# Antibody changes at a helix and loop site on MS1910

This site on UPF0352 protein MS1910, from Pasteurellaceae, posed a problem of mixed chemistry. Its helices set hydrophobic side chains among amides and hydroxyls, and a loop near the N-terminus ran alongside them. An antibody Fv had to cover this uneven surface while compensating for the water that polar groups lose on burial.

Target sequence: MAINSKYQDKQVDEILKDIIEVLEKHKAPVDLSLVVLGNMVTNLLTSSVGANQRTVLAQAFSDALLNSVKTKHH

Starting Fv: VH: QVQLQESGPGLVKPSETLSLTCTVSGFFDDGTFFHWVRQAPGKGLEWLGVIHESGITYYNTPFTSRLTISVDTSKNQFSLKLSSVTAADTAVYYCARNELPDDAHWGQGTLVTVSS VL: EIVLTQSPDFQSVTPKEKVTITCRASQSVGKFLHWYQQKPDQSPKLLIKHASTLQSGIPSRFSGSGSGTDFTLTINSLEAEDAATYYCQQDYSSDTTFGQGTKLEIK

A model of the two together, with the target as the first chain:
């Protein structure tokens, strides 16, 4: 499940495709891919988001991720 | 396009609860953060707290015992309750919507006076 | 608590002059320092985010600089419409704070 956004699914899918291609080019296994993606999320939040919104957004992101991997229908 | 309007009683008695609603027109479902900020007459700005559209909140530490912020997505509203008010809580109250990372959209503000 | 101290509190300025407003933080806020303009009976308006990034629609005569504890808002060639109160804000800490404000008036 994606975080709520004002952006269209098509724009998101285009960026996602490019990111996936980079991981595939480096032959990144799942554990390396998760390290990279986790660091990207952390760096984005710490460099661009103020502290109270950062903490709240990090919690919301984590909740959304957990929900997405547990269920596909609610 | 996005407009915010604060509403609620302009006069509140000491020791009672101040209650305000912010109604968001336009793209409520695209908003991620909602804030309350106040400004006492002739004074500077004071941030009260934030709520994420999911309901997760953070309150400015001095207000944690008195402040409740909530969101009602079915009504395109978020609200403020501040309990046990005194004259020091007299202020113009602003609601604001802050989209990550760039945009803050502010309401016009509403004066709340705490007086007997 | 991070206290932001602005200087000066008040300044009366002739049009077309350069104006400098400072904001000093009680501890480092990195680049998490933002500038707002507020005109009478209006809500605040964001001018500069992250110390130096000018917001869309804000005239280029406004600029910001600094990092850490010392920040400056500059208005090159002041215009009459710039009469307002200016606030700095930090969101480095979870308890976001504002400076006390700097009021600019036109002579």
């Amino acid at each position: 499940m994606a975080i709520n956004s004002k952006y269209q699914d098509k724009q998101v899918d285009e960026i996602l495709k490019d990111i996936i291609e980079v991981l595939e080019k480096h032959k990144a296994p799942v554990d390396l891919s998760l390290v990279v993606l986790g660091n990207m999320v952390t760096n984005l939040l710490t460099s661009s988001v103020g502290a109270n919104q950062r903490t709240v957004l990090a919690q919301a992101f984590s909740d959304a991720l957990l929900n997405s991997v547990k269920t596909k229908h609610h | 396009q996005v407009q915010l309007q604060e509403s609620g009683p302009g006069l509140v008695k000491p020791s009672e609860t101040l209650s305000l609603t912010c109604t968001v027109s336009g793209f409520f479902d695209d908003g991620t953060f909602f804030h309350w900020v106040r400004q006492a007459p002739g004074k500077g700005l004071e941030w009260l707290g934030v709520i994420h559209e999911s309901g997760i909140t953070y309150y400015n530490t001095p207000f944690t015992s008195r402040l409740t912020i909530s969101v009602d997505t079915s009504k395109n509203q978020f609200s403020l309750k501040l309990s046990s008010v005194t004259a020091a809580d007299t202020a113009v109250y602003y609601c604001a919507r802050n989209e990550l990372p760039d945009d803050a959209h502010w309401g016009q503000g509403t004066l709340v006076t705490v007086s007997s | 608590e991070i206290v932001l101290t602005q200087s000066p509190d008040f300044q009366s300025v002739t049009p077309k002059e350069k104006v400098t407003i400072t904001c000093r933080a009680s501890q480092s806020v990195g680049k998490f320092l933002h500038w707002y303009q507020q005109k009478p009976d209006q809500s605040p308006k964001l001018l500069i985010k992250h110390a130096s990034t000018l917001q869309s629609g804000i005239p280029s005569r406004f600029s910001g600089s600094g990092s850490g504890t010392d920040f400056t808002l500059t208005i090159n060639s002041l215009e009459a419409e710039d009469a307002a109160t200016y606030y700095c804000q930090q969101d480095y800490s979870s308890d976001t704070t504002f400076g006390q404000g700097t009021k600019l008036e036109i002579k």

Every structure and outcome here was computed, and nothing was measured in a lab. Numbering is sequential along each chain and follows no antibody scheme. Antibody residues are marked heavy or light. Each mutant was made from, and compared with, the working design, meaning the best one up to that point.

## Light T96H

Light Thr96, in CDR-L3, formed a hydrogen bond with target Asn52. Histidine in its place was predicted to be damaging, and the change was dropped. The mutant could not be placed reliably on the target, so its contacts were unknown. The ring may have been too bulky for a spot that suited a small hydroxyl.

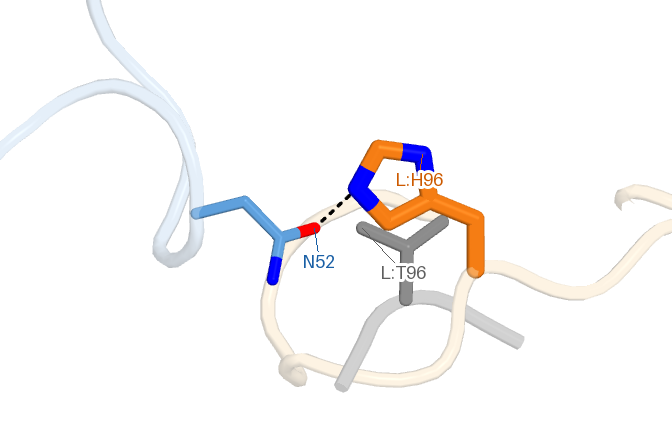
Light T96H beside target Asn52, with the old side chain in gray, the new one in orange and the target in blue. The close-ups each come from a single predicted structure, whose polar contacts are dashed; the text goes by what most predictions agree on, which may be fewer bonds.

## Heavy H52M

In CDR-H2, heavy His52 rested against target Val56 and Ala60. Methionine was predicted to be tolerated but offered no gain, so histidine stayed.

The new side chain kept those contacts and reached target Leu57, while heavy Asp102 gained a salt bridge to target Lys6. Other contacts disappeared, including the hydrogen bond from heavy His35 to target Gln53. Gains and losses may have cancelled.

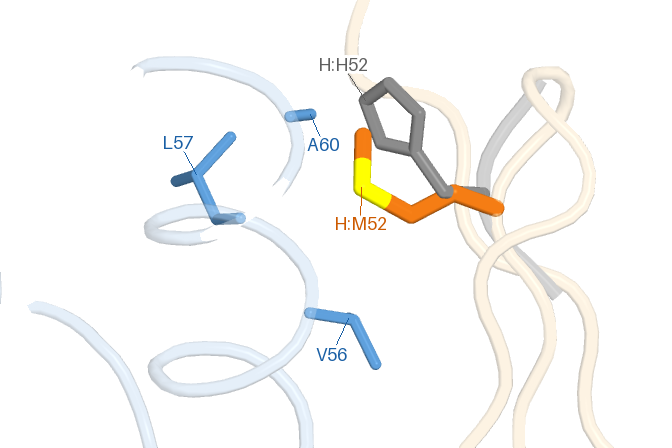
Heavy H52M with target Val56, Leu57 and Ala60.

## Heavy E53V, light D91G and light S93H

Heavy Glu53 was hydrogen-bonded to target Asn4. Light Asp91 lay against target Gly50 and shared a backbone hydrogen bond with target Ala51, which light Ser93 only grazed. The predicted effect of replacing all three was negative, and none of the changes was kept.

No trustworthy binding arrangement emerged. Glycine might have loosened the CDR-L3 backbone, but the loss could not be assigned to any one change.

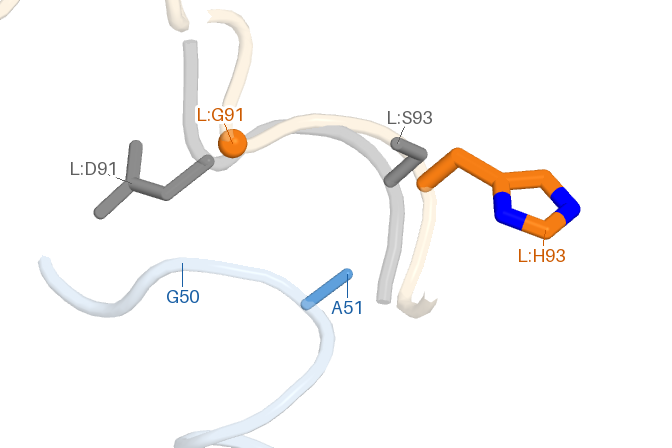
Light D91G and S93H near target Gly50 and Ala51.

## Heavy E53Y

This mutant replaced only heavy Glu53, the hydrogen-bond partner of target Asn4. Tyrosine was predicted to be advantageous and entered the working design.

It made no consistent contact with the target. Heavy Asp30 also left target Lys6, light His50 left target Ser48, and heavy His35 lost its hydrogen bond to target Gln53. The contacts did not explain the gain.

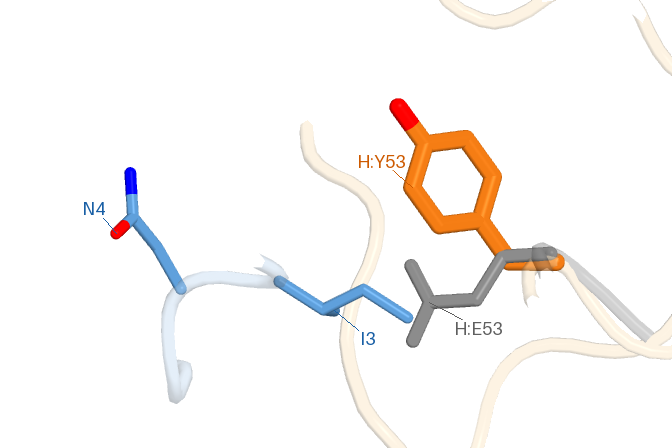
Heavy E53Y with target Ile3 and Asn4.

## Heavy I56H

Heavy Ile56, in CDR-H2, covered the helical patch formed by target Val56, Gln59 and Ala60. With histidine there, the predicted effect was positive, and the change was carried forward.

Histidine covered the same patch and added hydrogen bonds to target Gln59 and Asp63. The bond between heavy His35 and target Gln53 also returned. A flat ring reaching toward target Asp63 may have fitted this helix face better than a branched chain, with or without help from the hydrogen bonds.

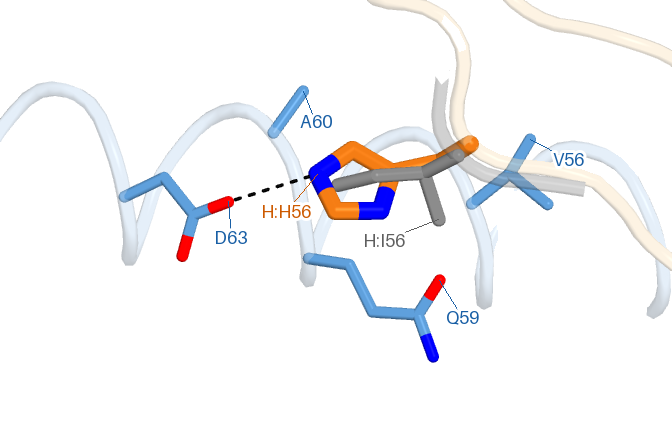
Heavy I56H against target Val56, Gln59, Ala60 and Asp63.

## Heavy D30F

In the working design, heavy Asp30 of CDR-H1 touched target Ile3, and its backbone bonded to that of target Asn4. Phenylalanine was predicted to be advantageous and was adopted.

Those contacts survived, and the ring extended to target Leu57, Ala60 and Phe61. Heavy Asp29 gained a salt bridge to target Lys6. The likely benefit came from replacing a charge with a large nonpolar surface that spanned the target's loop and helix.

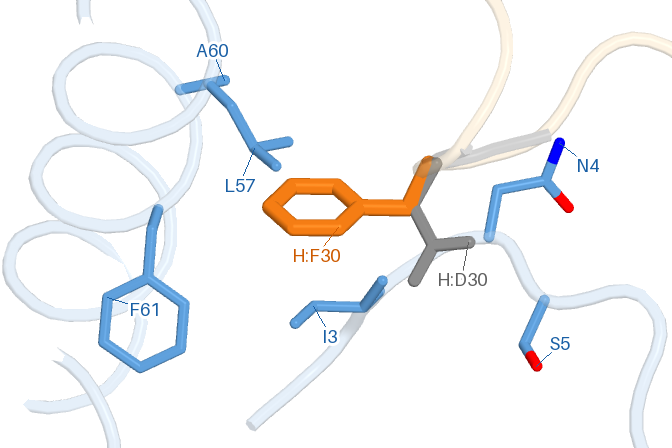
Heavy D30F among target Ile3, Asn4, Leu57, Ala60 and Phe61.

## Light L54R

Light Leu54, in CDR-L2, had no lasting contact with the target. The predicted effect of arginine was neutral, and leucine was retained. Arginine found no partner on the target either, probably because the position lay too far from the site.

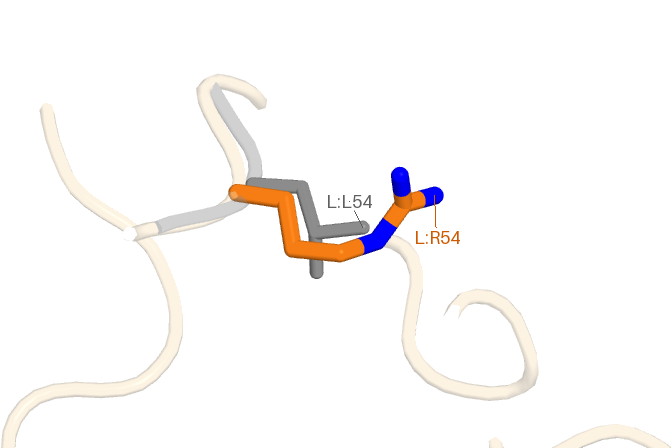
Light L54R, with no target residue near enough to be drawn.

## Light S94D

Light Ser94 used its backbone to hydrogen-bond with target Asn52. Aspartate was predicted to be tolerated, leaving the working design unchanged. The same bond persisted, which suggested that main-chain placement mattered more here than the choice between these small side chains.

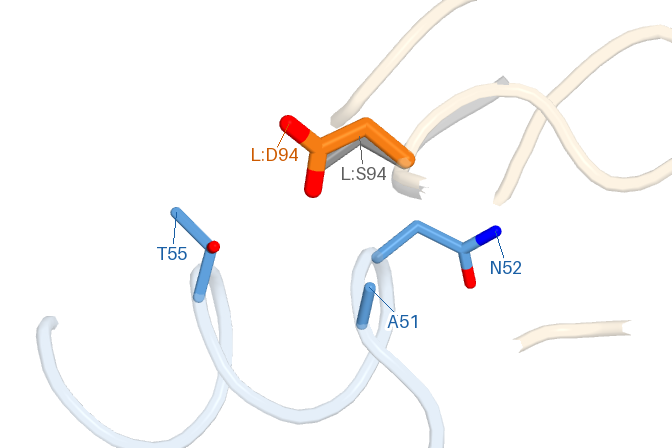
Light S94D beside target Ala51, Asn52 and Thr55.

## Heavy Y58L, E99D and L100E

Heavy Tyr58 leaned on target Asn52. In CDR-H3, heavy Glu99 formed a salt bridge with target Lys6, while heavy Leu100 bonded to that lysine through its backbone and touched target Val49. Together the changes were predicted to be severely damaging, and they were discarded.

Heavy Leu58 still met target Asn52, but the shorter heavy Asp99 lost the salt bridge. Heavy Glu100 traded the leucine's contacts for a hydrogen bond to target Gln53, and heavy Asp29 lost its own salt bridge to target Lys6. Releasing the lysine and putting a charge near a valine were plausible costs, though no change was tested alone.

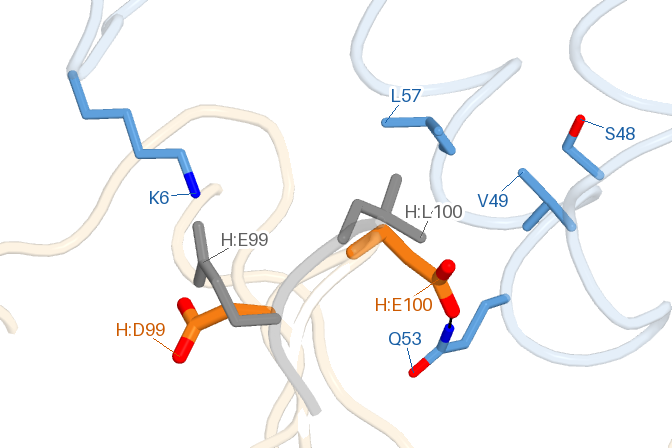
Heavy L100E and E99D with target Lys6, Val49 and Gln53.

## Heavy V50Y

Heavy Val50, in CDR-H2, sat against target Asn52. Tyrosine had a strongly negative predicted effect, so valine remained.

The larger side chain bonded to the backbone of target Asn52 and touched target Asn52, Gln53 and Val56. However, heavy His35 no longer packed against target Gln53, heavy Tyr58 left target Asn52, and heavy His56 lost its bond to target Gln59. The ring probably made its contacts by crowding out well-placed neighbours.

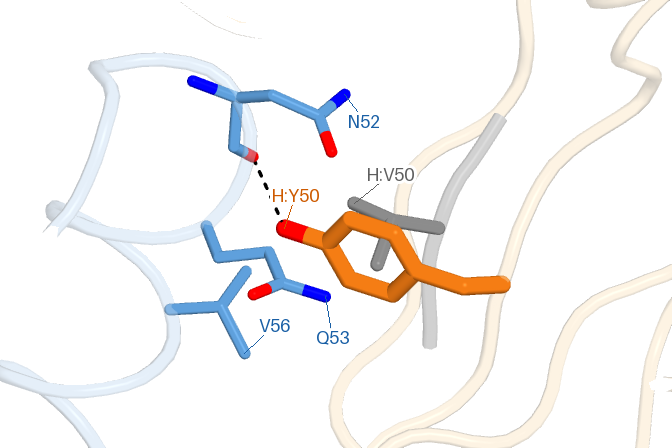
Heavy V50Y with target Asn52, Gln53 and Val56.

## Heavy F30S

Heavy Phe30 linked target Ile3 with target Leu57, Ala60 and Phe61. Shrinking it to serine was predicted to be damaging, and the mutant was set aside.

Serine kept the contact with target Ile3 and the backbone bond to target Asn4 but fell short of the helix. The lost hydrophobic packing was the likely cause, and new contacts from heavy His52 and Tyr53 apparently did not repay it.

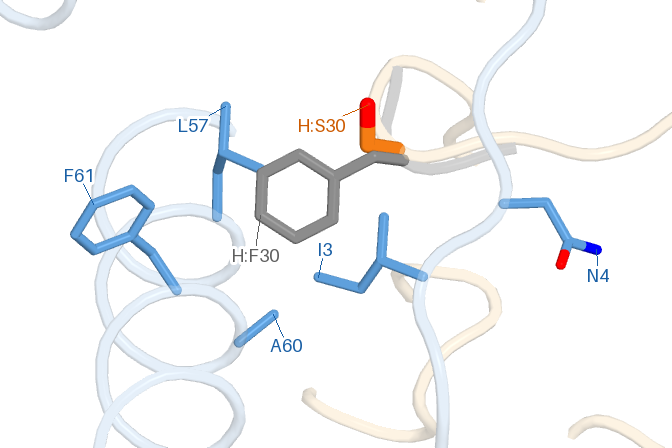
Heavy F30S near target Ile3, Asn4, Leu57, Ala60 and Phe61.

## Heavy F28I, G31F and N98V

Heavy Phe28 bonded through its backbone to target Asn4, heavy Gly31 had no stable target contact, and heavy Asn98 was hydrogen-bonded to target Gln53. The combination was predicted to be advantageous, and all three changes joined the working design.

Heavy Ile28 preserved the backbone bond, heavy Phe31 settled against target Ile3 and Leu57, and heavy Val98 only brushed target Gln53. Heavy Phe27 shifted from target Asn4 to Ser5 and Lys6. Fuller coverage of the hydrophobic patch may have outweighed the lost hydrogen bond, but the individual contributions were not separated.

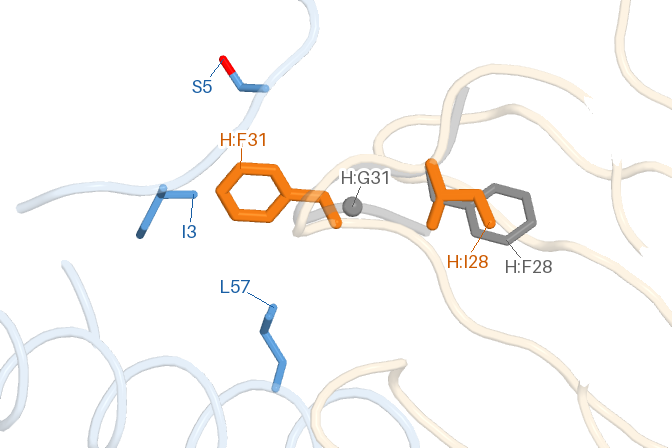
Heavy G31F and F28I with target Ile3, Ser5 and Leu57.

## Heavy E99K, light F32N and light D91R

By this stage heavy Glu99 had no consistent target contact. Light Phe32 lay across target Ser47, Val49 and Gly50, and light Asp91 met target Gly50 and the backbone of target Ala51. The predicted effect of this mutant was negative, and it was not carried forward.

Neither heavy Lys99 nor light Asn32 engaged the target, and light Arg91 kept only the backbone bond. Heavy Phe27 and Leu100 also lost contacts with target Lys6. Either the missing aromatic cover or added positive charge near that lysine could have contributed.

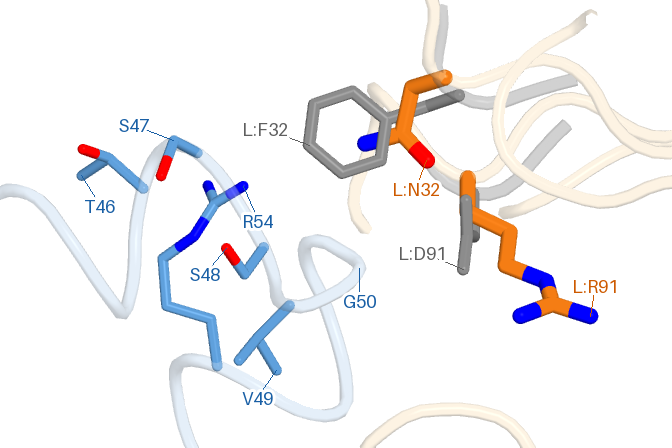
Light F32N and D91R around target Ser47, Val49, Gly50 and Arg54.

## Heavy T57V

Heavy Thr57 made only glancing contact with target Val56. Valine was predicted to be tolerated, without benefit, and threonine stayed. The contact remained marginal, so exchanging a hydroxyl for a methyl probably altered little at the interface.

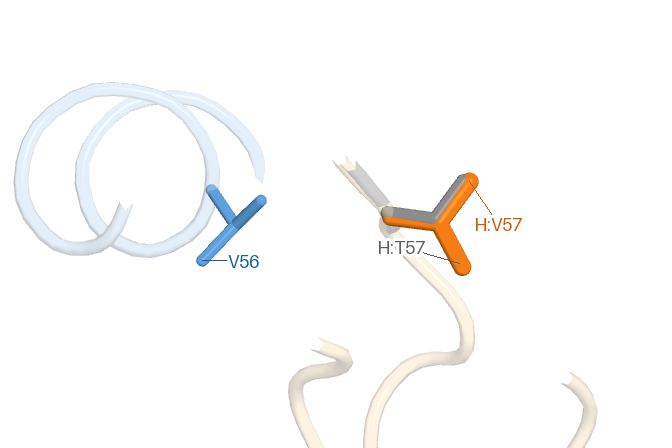
Heavy T57V beside target Val56.

## Heavy F30I

Heavy Phe30 now contacted target Ile3, Leu57, Ala60, Phe61 and Ala64, with its backbone hydrogen-bonded to target Asn4. Isoleucine was predicted to be highly damaging, and phenylalanine was kept.

Isoleucine reached only target Ile3 and Ala60. Both it and heavy Ile28 lacked the backbone bonding to target Asn4, and heavy Phe31 came away from target Ile3. Hydrophobicity alone seemed insufficient. Branching close to the backbone may have disturbed CDR-H1, which could explain a larger loss than serine had caused in an earlier working design.

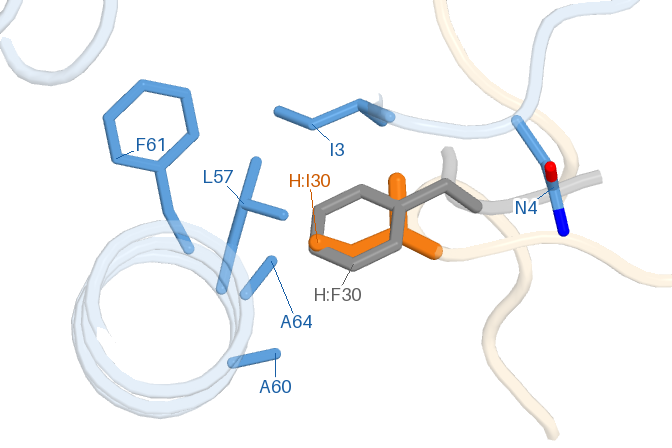
Heavy F30I among target Ile3, Asn4, Leu57, Ala60, Phe61 and Ala64.

## Heavy H56F

Heavy His56 lay on target Val56, Gln59 and Ala60 and formed hydrogen bonds with target Gln59 and Asp63. The predicted effect of phenylalanine was neutral, so histidine remained.

Phenylalanine packed against all of these residues without hydrogen bonding. Ring shape may therefore have been the main advantage over the original isoleucine, or extra packing may have made up for the missing bonds.

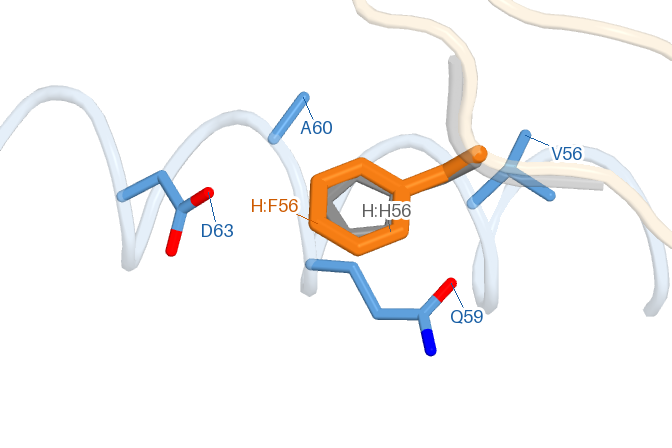
Heavy H56F against target Val56, Gln59, Ala60 and Asp63.

## The resulting design

The best design overall carried heavy F28I, D30F, G31F, E53Y, I56H and N98V, with the light chain unchanged. It was predicted to be far better than the starting Fv, and its interface was modelled with confidence.

Final Fv: VH: QVQLQESGPGLVKPSETLSLTCTVSGFIDFFTFFHWVRQAPGKGLEWLGVIHYSGHTYYNTPFTSRLTISVDTSKNQFSLKLSSVTAADTAVYYCARVELPDDAHWGQGTLVTVSS VL: EIVLTQSPDFQSVTPKEKVTITCRASQSVGKFLHWYQQKPDQSPKLLIKHASTLQSGIPSRFSGSGSGTDFTLTINSLEAEDAATYYCQQDYSSDTTFGQGTKLEIK

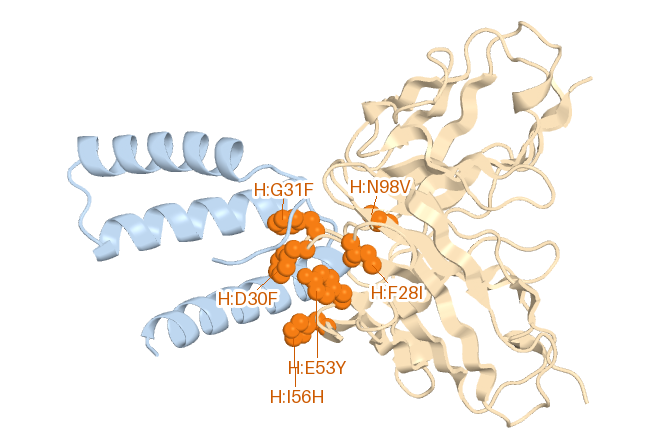
The final complex, with the target in pale blue, the antibody in pale orange and the side chains that differ from the start as orange spheres.

## What the predictions favored

The predictions favored aromatic cover of the hydrophobic patch formed by target Ile3, Leu57, Ala60, Phe61 and Ala64. Heavy Phe30 had the clearest support, with heavy Phe31 and Phe33 packing nearby and the CDR-H1 backbone bonded to target Asn4. Heavy position 56 did best with a flat ring, either histidine or phenylalanine. Heavy position 52 accepted histidine or methionine, and tyrosine was preferred to glutamate at heavy 53 for reasons that remained unclear.

Around target Asn52, the models favored compact side chains at heavy Val50 and light Thr96, alongside backbone bonds from CDR-L3. They also supported keeping nonpolar heavy Leu100 and light Phe32 over target Val49, although that evidence came only from combined changes.

The choices to avoid were a small or branched residue at heavy 30, bulky rings at heavy 50 or light 96, and, less certainly, combinations that pulled the heavy chain away from target Lys6.